# Shaping a nanobody against an S1 motif domain

A phenylalanine on a loop offers its aromatic ring to any partner approaching this site, which also holds a second phenylalanine, a histidine and scattered charges. The target is the S1 motif domain of polyribonucleotide nucleotidyltransferase from Elusimicrobium minutum.

Target sequence: NKIYKGKVVSIQPFGAFVELIPGKDGLLHISEIDKKRINKVEDVLKMGDIVEVKVVEIDNNGKVRLSRK

Starting nanobody: EVQLVESGGGVVQPGGSLRLSCAASGFTSRKDIVYWYRQAAGIERELIASIKPDGSTYYVDSVKGRFTISRDNSENTMYLQMNSLRAEDTGLYYCARDGPYSWGSRPRSADEYLYWGQGTLVTVSS

Here is the predicted structure of the unmutated complex.
Amino acid sequence: NKIYKGKVVSIQPFGAFVELIPGKDGLLHISEIDKKRINKVEDVLKMGDIVEVKVVEIDNNGKVRLSRK
Amino acid sequence: EVQLVESGGGVVQPGGSLRLSCAASGFTSRKDIVYWYRQAAGIERELIASIKPDGSTYYVDSVKGRFTISRDNSENTMYLQMNSLRAEDTGLYYCARDGPYSWGSRPRSADEYLYWGQGTLVTVSS
């Protein structure tokens, strides 16, 4: 549950990829951006934004799942 | 080899129902997020629904209340139950799953990040 400051490096319909440290990105899924439902990721995030996120899961392939809720 | 195979498409009258299936093979993780996209003629593929490993779902407004995404307990098969179908639901329906190349690559589009099936055609017409 550690909080990280990361930079938005990709915006997709399903969420944003956020760089936590050089070379290590995590996925901030659209359902994890806000407690309120979000219509589009680009309405609330843009490339280069610095966001505070927590790591909620790392899967078997090393994919990092993030949340801002 | 990673594969996703959709089935269940067909021709149906307005107001009808169809259940799409997506069989997955070659995946090593049960923690992938799974998605349904659709593509109408002349339009880019659009995300319509997703389901996380914990069972929580997301739907775009145009299908919310009519479509239900679910997954088999085995995690090898995902479904899209489509009710109250309309002409505008006509299109090619794709299932997709998180790909293995999420870090260091900076995906620029869903095509670069997701594994995709070939699609199954749904036609809603009288």

The binder's 126 residues are numbered sequentially, not by an antibody scheme, and its recognition loops are CDR1, CDR2 and CDR3. Each candidate makes replacements in the template, the best binder so far. All structures and binding outcomes here are computed predictions, not measurements.

## Candidate 1

The replacement is D to E at position 98, in CDR3; its predicted classification is affinity-enhancing. Aspartate forms a salt bridge with target R65 and a backbone hydrogen bond to target K63. Glutamate bridges both positive side chains, probably because it reaches one carbon farther. This becomes the template.

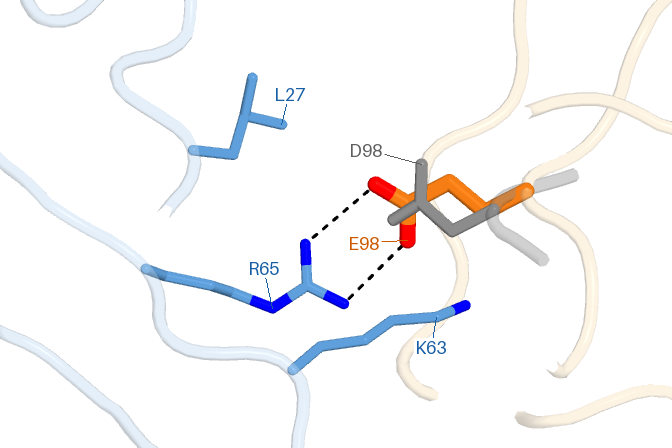
D to E at position 98 near target L27, K63 and R65, with the old side chain gray, the new orange and target residues blue. Dashes in these pictures mark polar contacts in a single prediction; the discussion ignores those that don't recur across predictions.

## Candidate 2

The variant with Y to L at position 113 is predicted to engage the target far less strongly than the template does. This CDR3 tyrosine hydrogen-bonds to target S10 and lies against Q12, F14 and F17. Leucine lacks both ring and hydroxyl, a plausible cause, though the variant cannot be placed reliably.

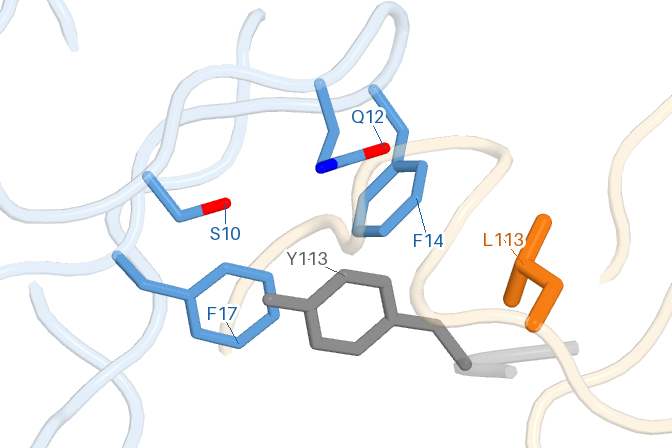
Y to L at position 113, overlaid on the template's pose, with target S10, Q12, F14 and F17.

## Candidate 3

Relative to the template, Y to W at position 59, E to R at position 98 and S to Y at position 102 make a far poorer predicted binder. No dependable complex emerges. Arginine could be repelled by target K63 and R65, but its effect cannot be separated from bulkier rings near target R37 and N61.

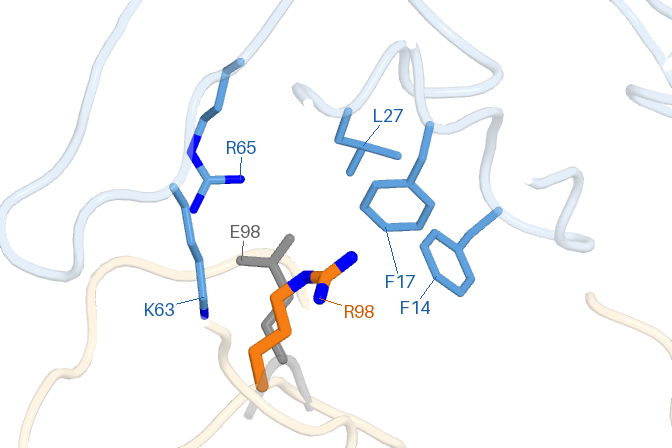
E to R at position 98, overlaid on the template's pose, near target K63 and R65.

## Candidate 4

As a result of Y to L at position 35, much predicted affinity is lost. This CDR1 tyrosine rests against target F14 and H29. Leucine may be too small to span both rings, although its binding arrangement is uncertain.

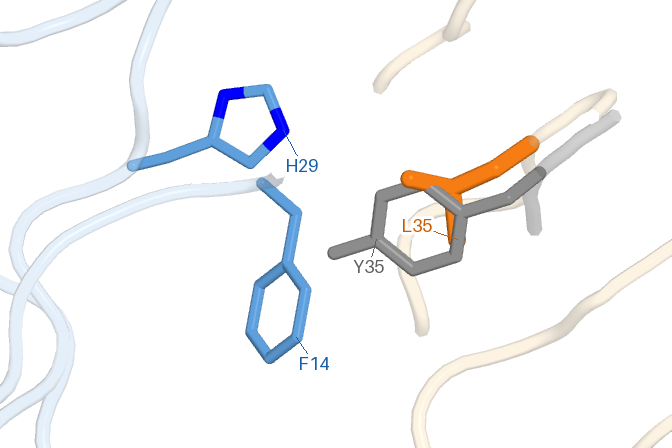
Y to L at position 35, with target F14 and H29.

## Candidate 5

With E to L at position 98, modelled affinity appears lower than the template's. Leucine still touches target K63 but cannot form salt bridges with it or R65, and binder K31 loses its bridge to target E57. Negative charge probably matters here.

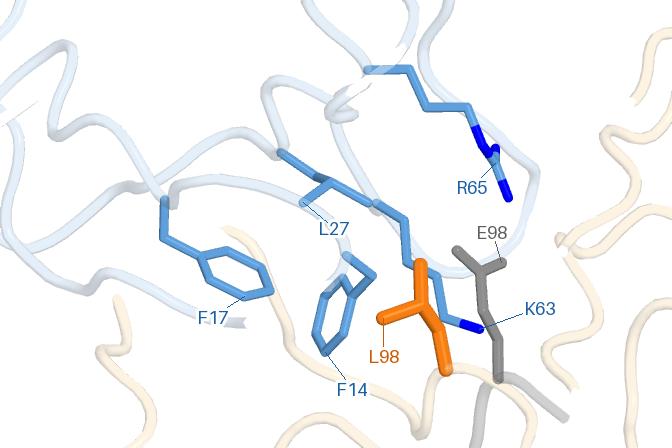
E to L at position 98, near target L27, K63 and R65.

## Candidate 6

When K to L at position 52, Y to W at position 101 and G to D at position 104 are applied, binding is expected to strengthen. In CDR2, leucine gives up lysine's hydrogen bond to target S31 and salt bridge with E32. In CDR3, the larger tryptophan settles against target F17, L27 and K63, where tyrosine made little contact, and aspartate pairs with target K24. The gains presumably outweigh the losses, and all three replacements enter the template.

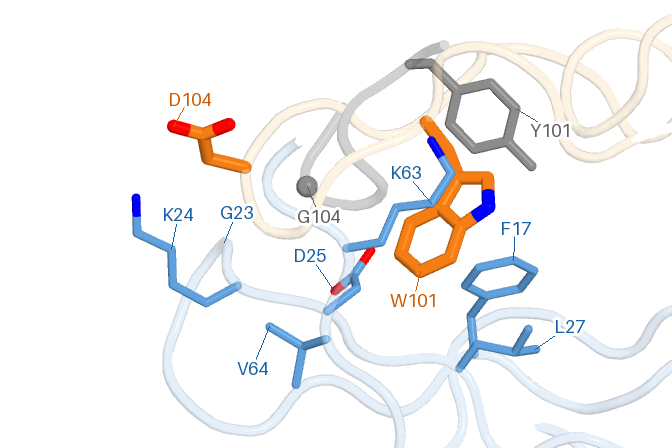
Y to W at position 101 and G to D at position 104, near target F17, K24, L27 and K63.

## Candidate 7

The replacements are Y to F at position 35, Y to S at position 58 and R to D at position 106; the predicted classification is strongly affinity-reducing. No trustworthy arrangement results. Aspartate would face target E19 and D25, arginine's acidic partners, while serine removes a ring from target I30 and R37. Either could hurt, as could the hydroxyl lost at binder position 35.

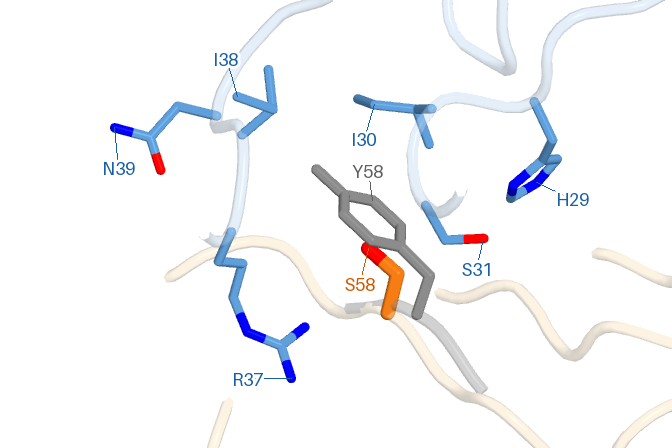
Y to S at position 58, near target I30, R37, I38 and N39.

## Candidate 8

The variant with Y to D at position 35, Y to R at position 58 and D to E at position 104 is predicted to engage far less strongly than the template. Aspartate scarcely reaches target F14 and H29, and arginine loses tyrosine's hydrogen bonds to target R37 and N39. Glutamate preserves the bridge to target K24, making the lost tyrosines likelier causes.

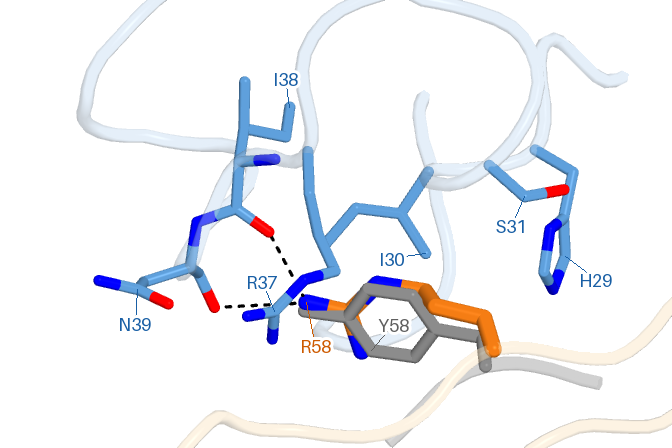
Y to R at position 58, near target I30, S31, R37 and I38.

## Candidate 9

Relative to the template, Y to H at position 58 makes a roughly equivalent predicted binder. This CDR2 histidine keeps contact with target I30 and the I38 backbone and adds S31, but loses R37 and N39. A smaller polar ring apparently suffices. The template keeps tyrosine.

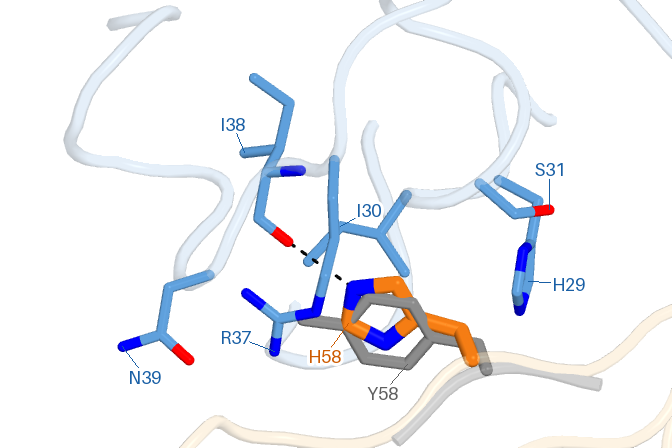
Y to H at position 58, near target I30, S31 and I38.

## Candidate 10

As a result of D to G at position 104, predicted affinity is lost. The salt bridge to target K24 disappears, along with a backbone hydrogen bond between binder W103 and target D25. This reversal isolates one replacement from candidate 6 and supports a contribution from aspartate itself.

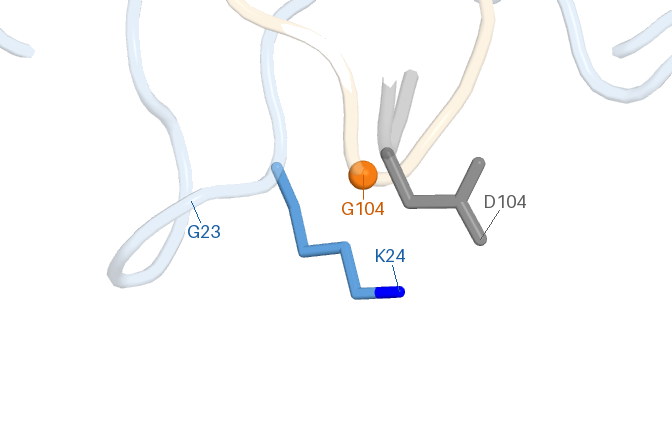
D to G at position 104, with target G23 and K24.

## Candidate 11

With A to Q at position 110, computed affinity seems about the same as the template's. Alanine only grazes target Q12, and glutamine only grazes I11 and Q12, suggesting a peripheral CDR3 position. The template is unchanged.

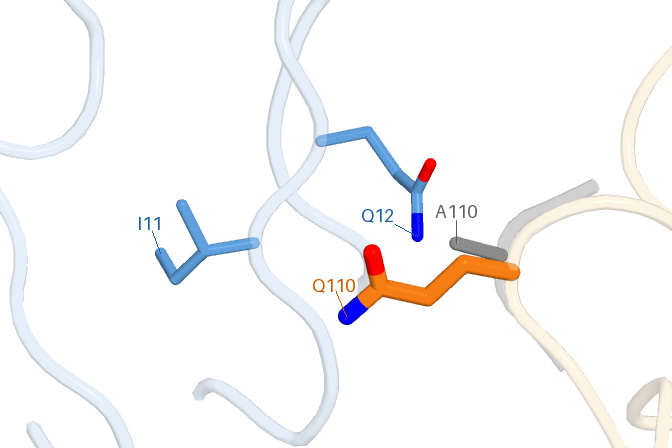
A to Q at position 110, with target I11 and Q12.

## Candidate 12

When W to V at position 101, W to H at position 103 and Y to L at position 113 are applied, predicted binding weakens sharply. Valine loses target F17 and L27. Histidine loses packing against target K24 and V64 and backbone bonds with D25 and G62. Leucine retains tyrosine's partners here, so the missing tryptophans are plausible causes, though none of the three is isolated.

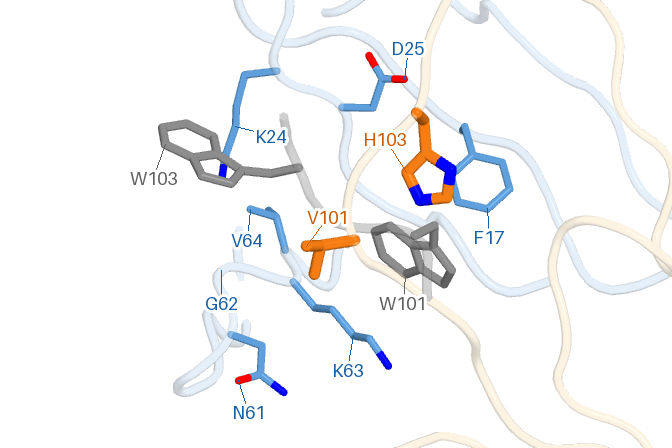
W to V at position 101 and W to H at position 103, near target F17, K24, D25 and K63.

## Candidate 13

The replacement is L to Y at position 52; its predicted classification is strongly affinity-reducing. Tyrosine presses against target H29, which leucine only brushes, but binder Y58 loses hydrogen bonds to target R37 and N39. The added bulk may displace CDR2.

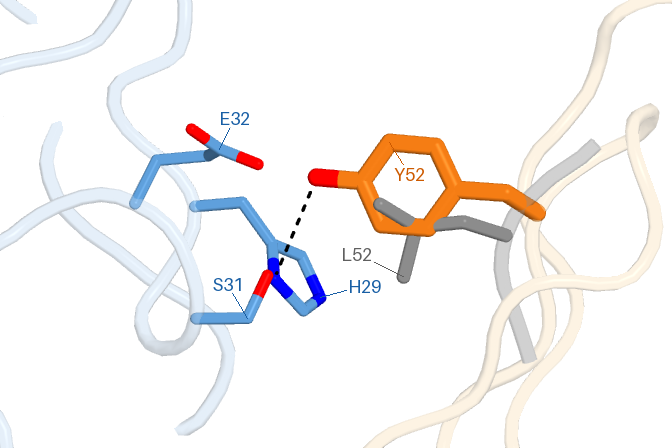
L to Y at position 52, with target H29, S31 and E32.

## Candidate 14

The variant with V to L at position 34 is predicted to engage the target more strongly than the template does. Neither CDR1 residue touches the target consistently, so contacts do not explain the gain. Leucine joins the template.

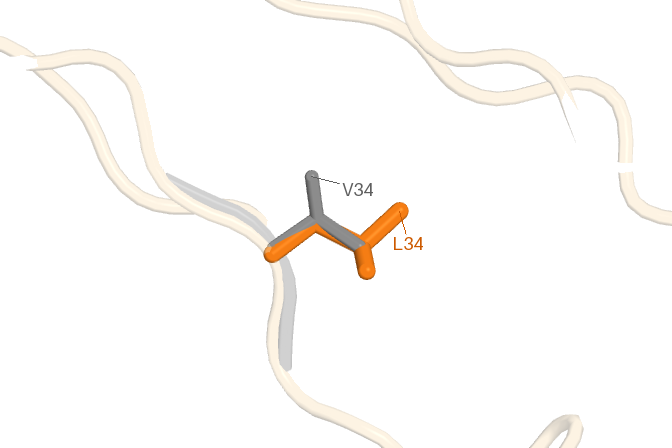
V to L at position 34, with no target residue close enough to draw.

## Candidate 15

Relative to the template, Y to F at position 59 makes an approximately equivalent predicted binder. This CDR2 residue bonds to target R37 through its backbone either way, so the hydroxyl seems dispensable. The template retains tyrosine.

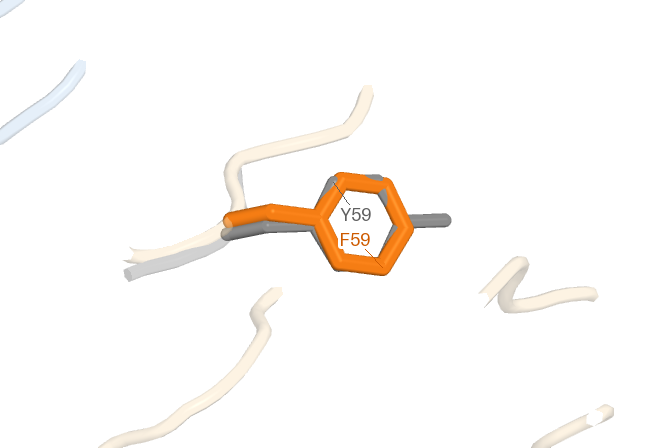
Y to F at position 59, with no target residue close enough to draw.

## Candidate 16

As a result of Y to E at position 58, predicted affinity falls. Glutamate touches target S31 but abandons I30, R37, I38 and N39, forming no salt bridge with the arginine. A hydrogen-bonding ring seems to suit this spot better than a complementary charge.

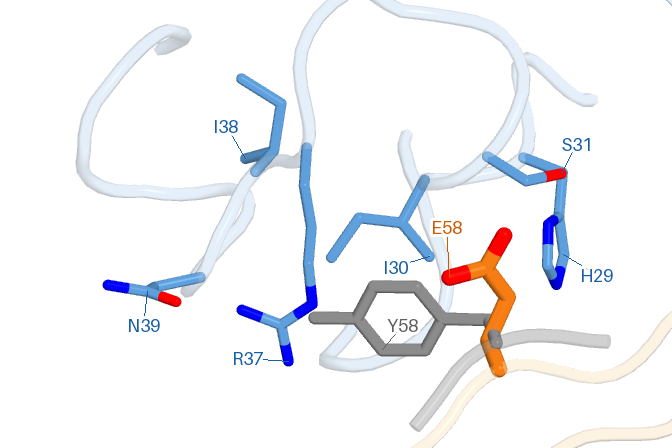
Y to E at position 58, near target I30, S31 and R37.

## Candidate 17

With S to P at position 102, modelled affinity appears lower than the template's. Serine's contact with target G62 goes, and neighboring binder W101 leaves target F17 and L27. Proline restricts the backbone and probably reshapes CDR3.

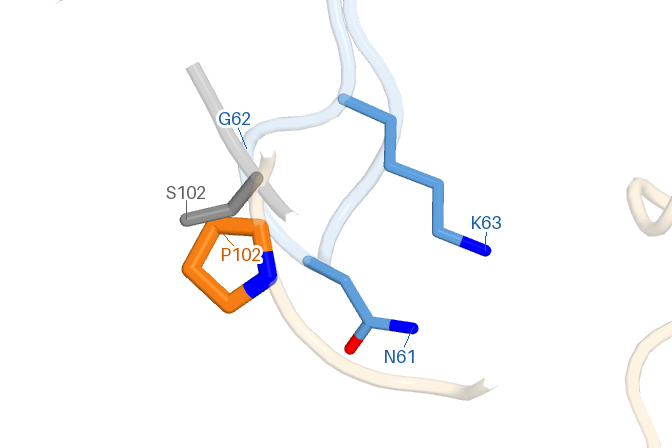
S to P at position 102, with target N61, G62 and K63.

## Candidate 18

When Y to H at position 113 is applied, binding is expected to weaken. Both rings touch target Q12, F14 and F17, so the contacts leave this unexplained. Smaller, more polar histidine may cover the phenylalanines less well.

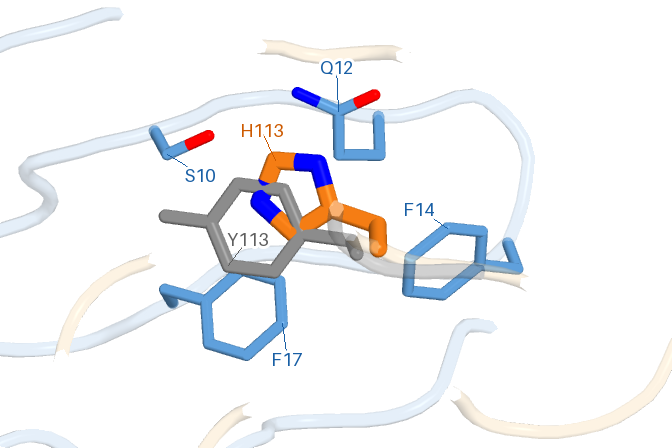
Y to H at position 113, with target S10, Q12, F14 and F17.

## Candidate 19

The replacement is W to F at position 101; its predicted classification is affinity-reducing. Phenylalanine loses target F17 and L27 and hardly reaches K63. Tyrosine and valine also make fewer contacts here, suggesting that tryptophan's size matters.

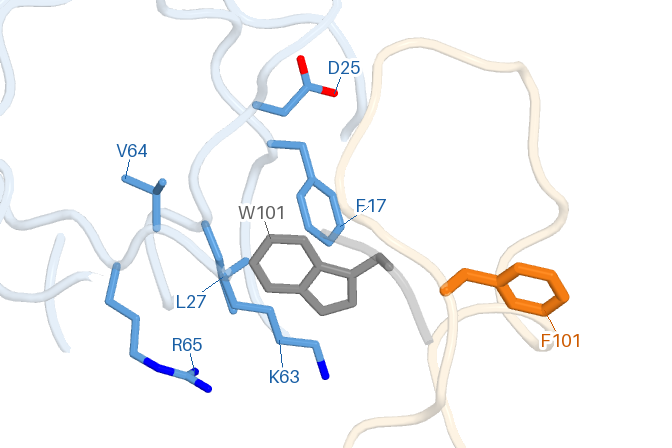
W to F at position 101, near target F17, L27 and K63.

## What this target wants

The best design is candidate 14, predicted to bind far better than the starting nanobody, with moderate confidence in its interface. Its new residues are L34, L52, E98, W101 and D104.

Final sequence: EVQLVESGGGVVQPGGSLRLSCAASGFTSRKDILYWYRQAAGIERELIASILPDGSTYYVDSVKGRFTISRDNSENTMYLQMNSLRAEDTGLYYCAREGPWSWDSRPRSADEYLYWGQGTLVTVSS

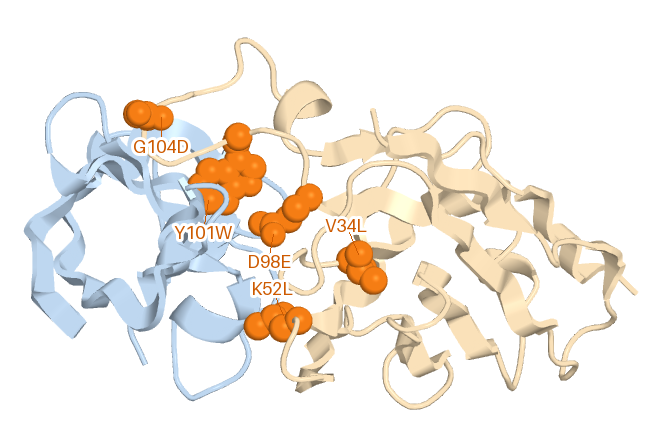
The final complex, with the target pale blue, the binder pale orange and changed side chains as orange spheres.

The predictions favor large aromatic side chains over the target's rings: binder Y35 on target F14 and H29, binder Y113 on target F14 and F17, and binder W101 on target F17 and L27. Binder position 58 suits a polar ring, tyrosine or histidine.

They also favor acids at binder positions 98 and 104, facing target R65 and K24 respectively. Binder R106 pairs with target E19 and D25, and binder W103 adds packing and backbone bonds, though neither is tested alone. Leucine is preferred at binder position 34 for unclear reasons, while positions 59 and 110 tolerate phenylalanine and glutamine respectively.

The predictions disfavor shrinking the binder's central aromatics, removing those acids, or introducing tyrosine at position 52, glutamate at 58 or proline at 102.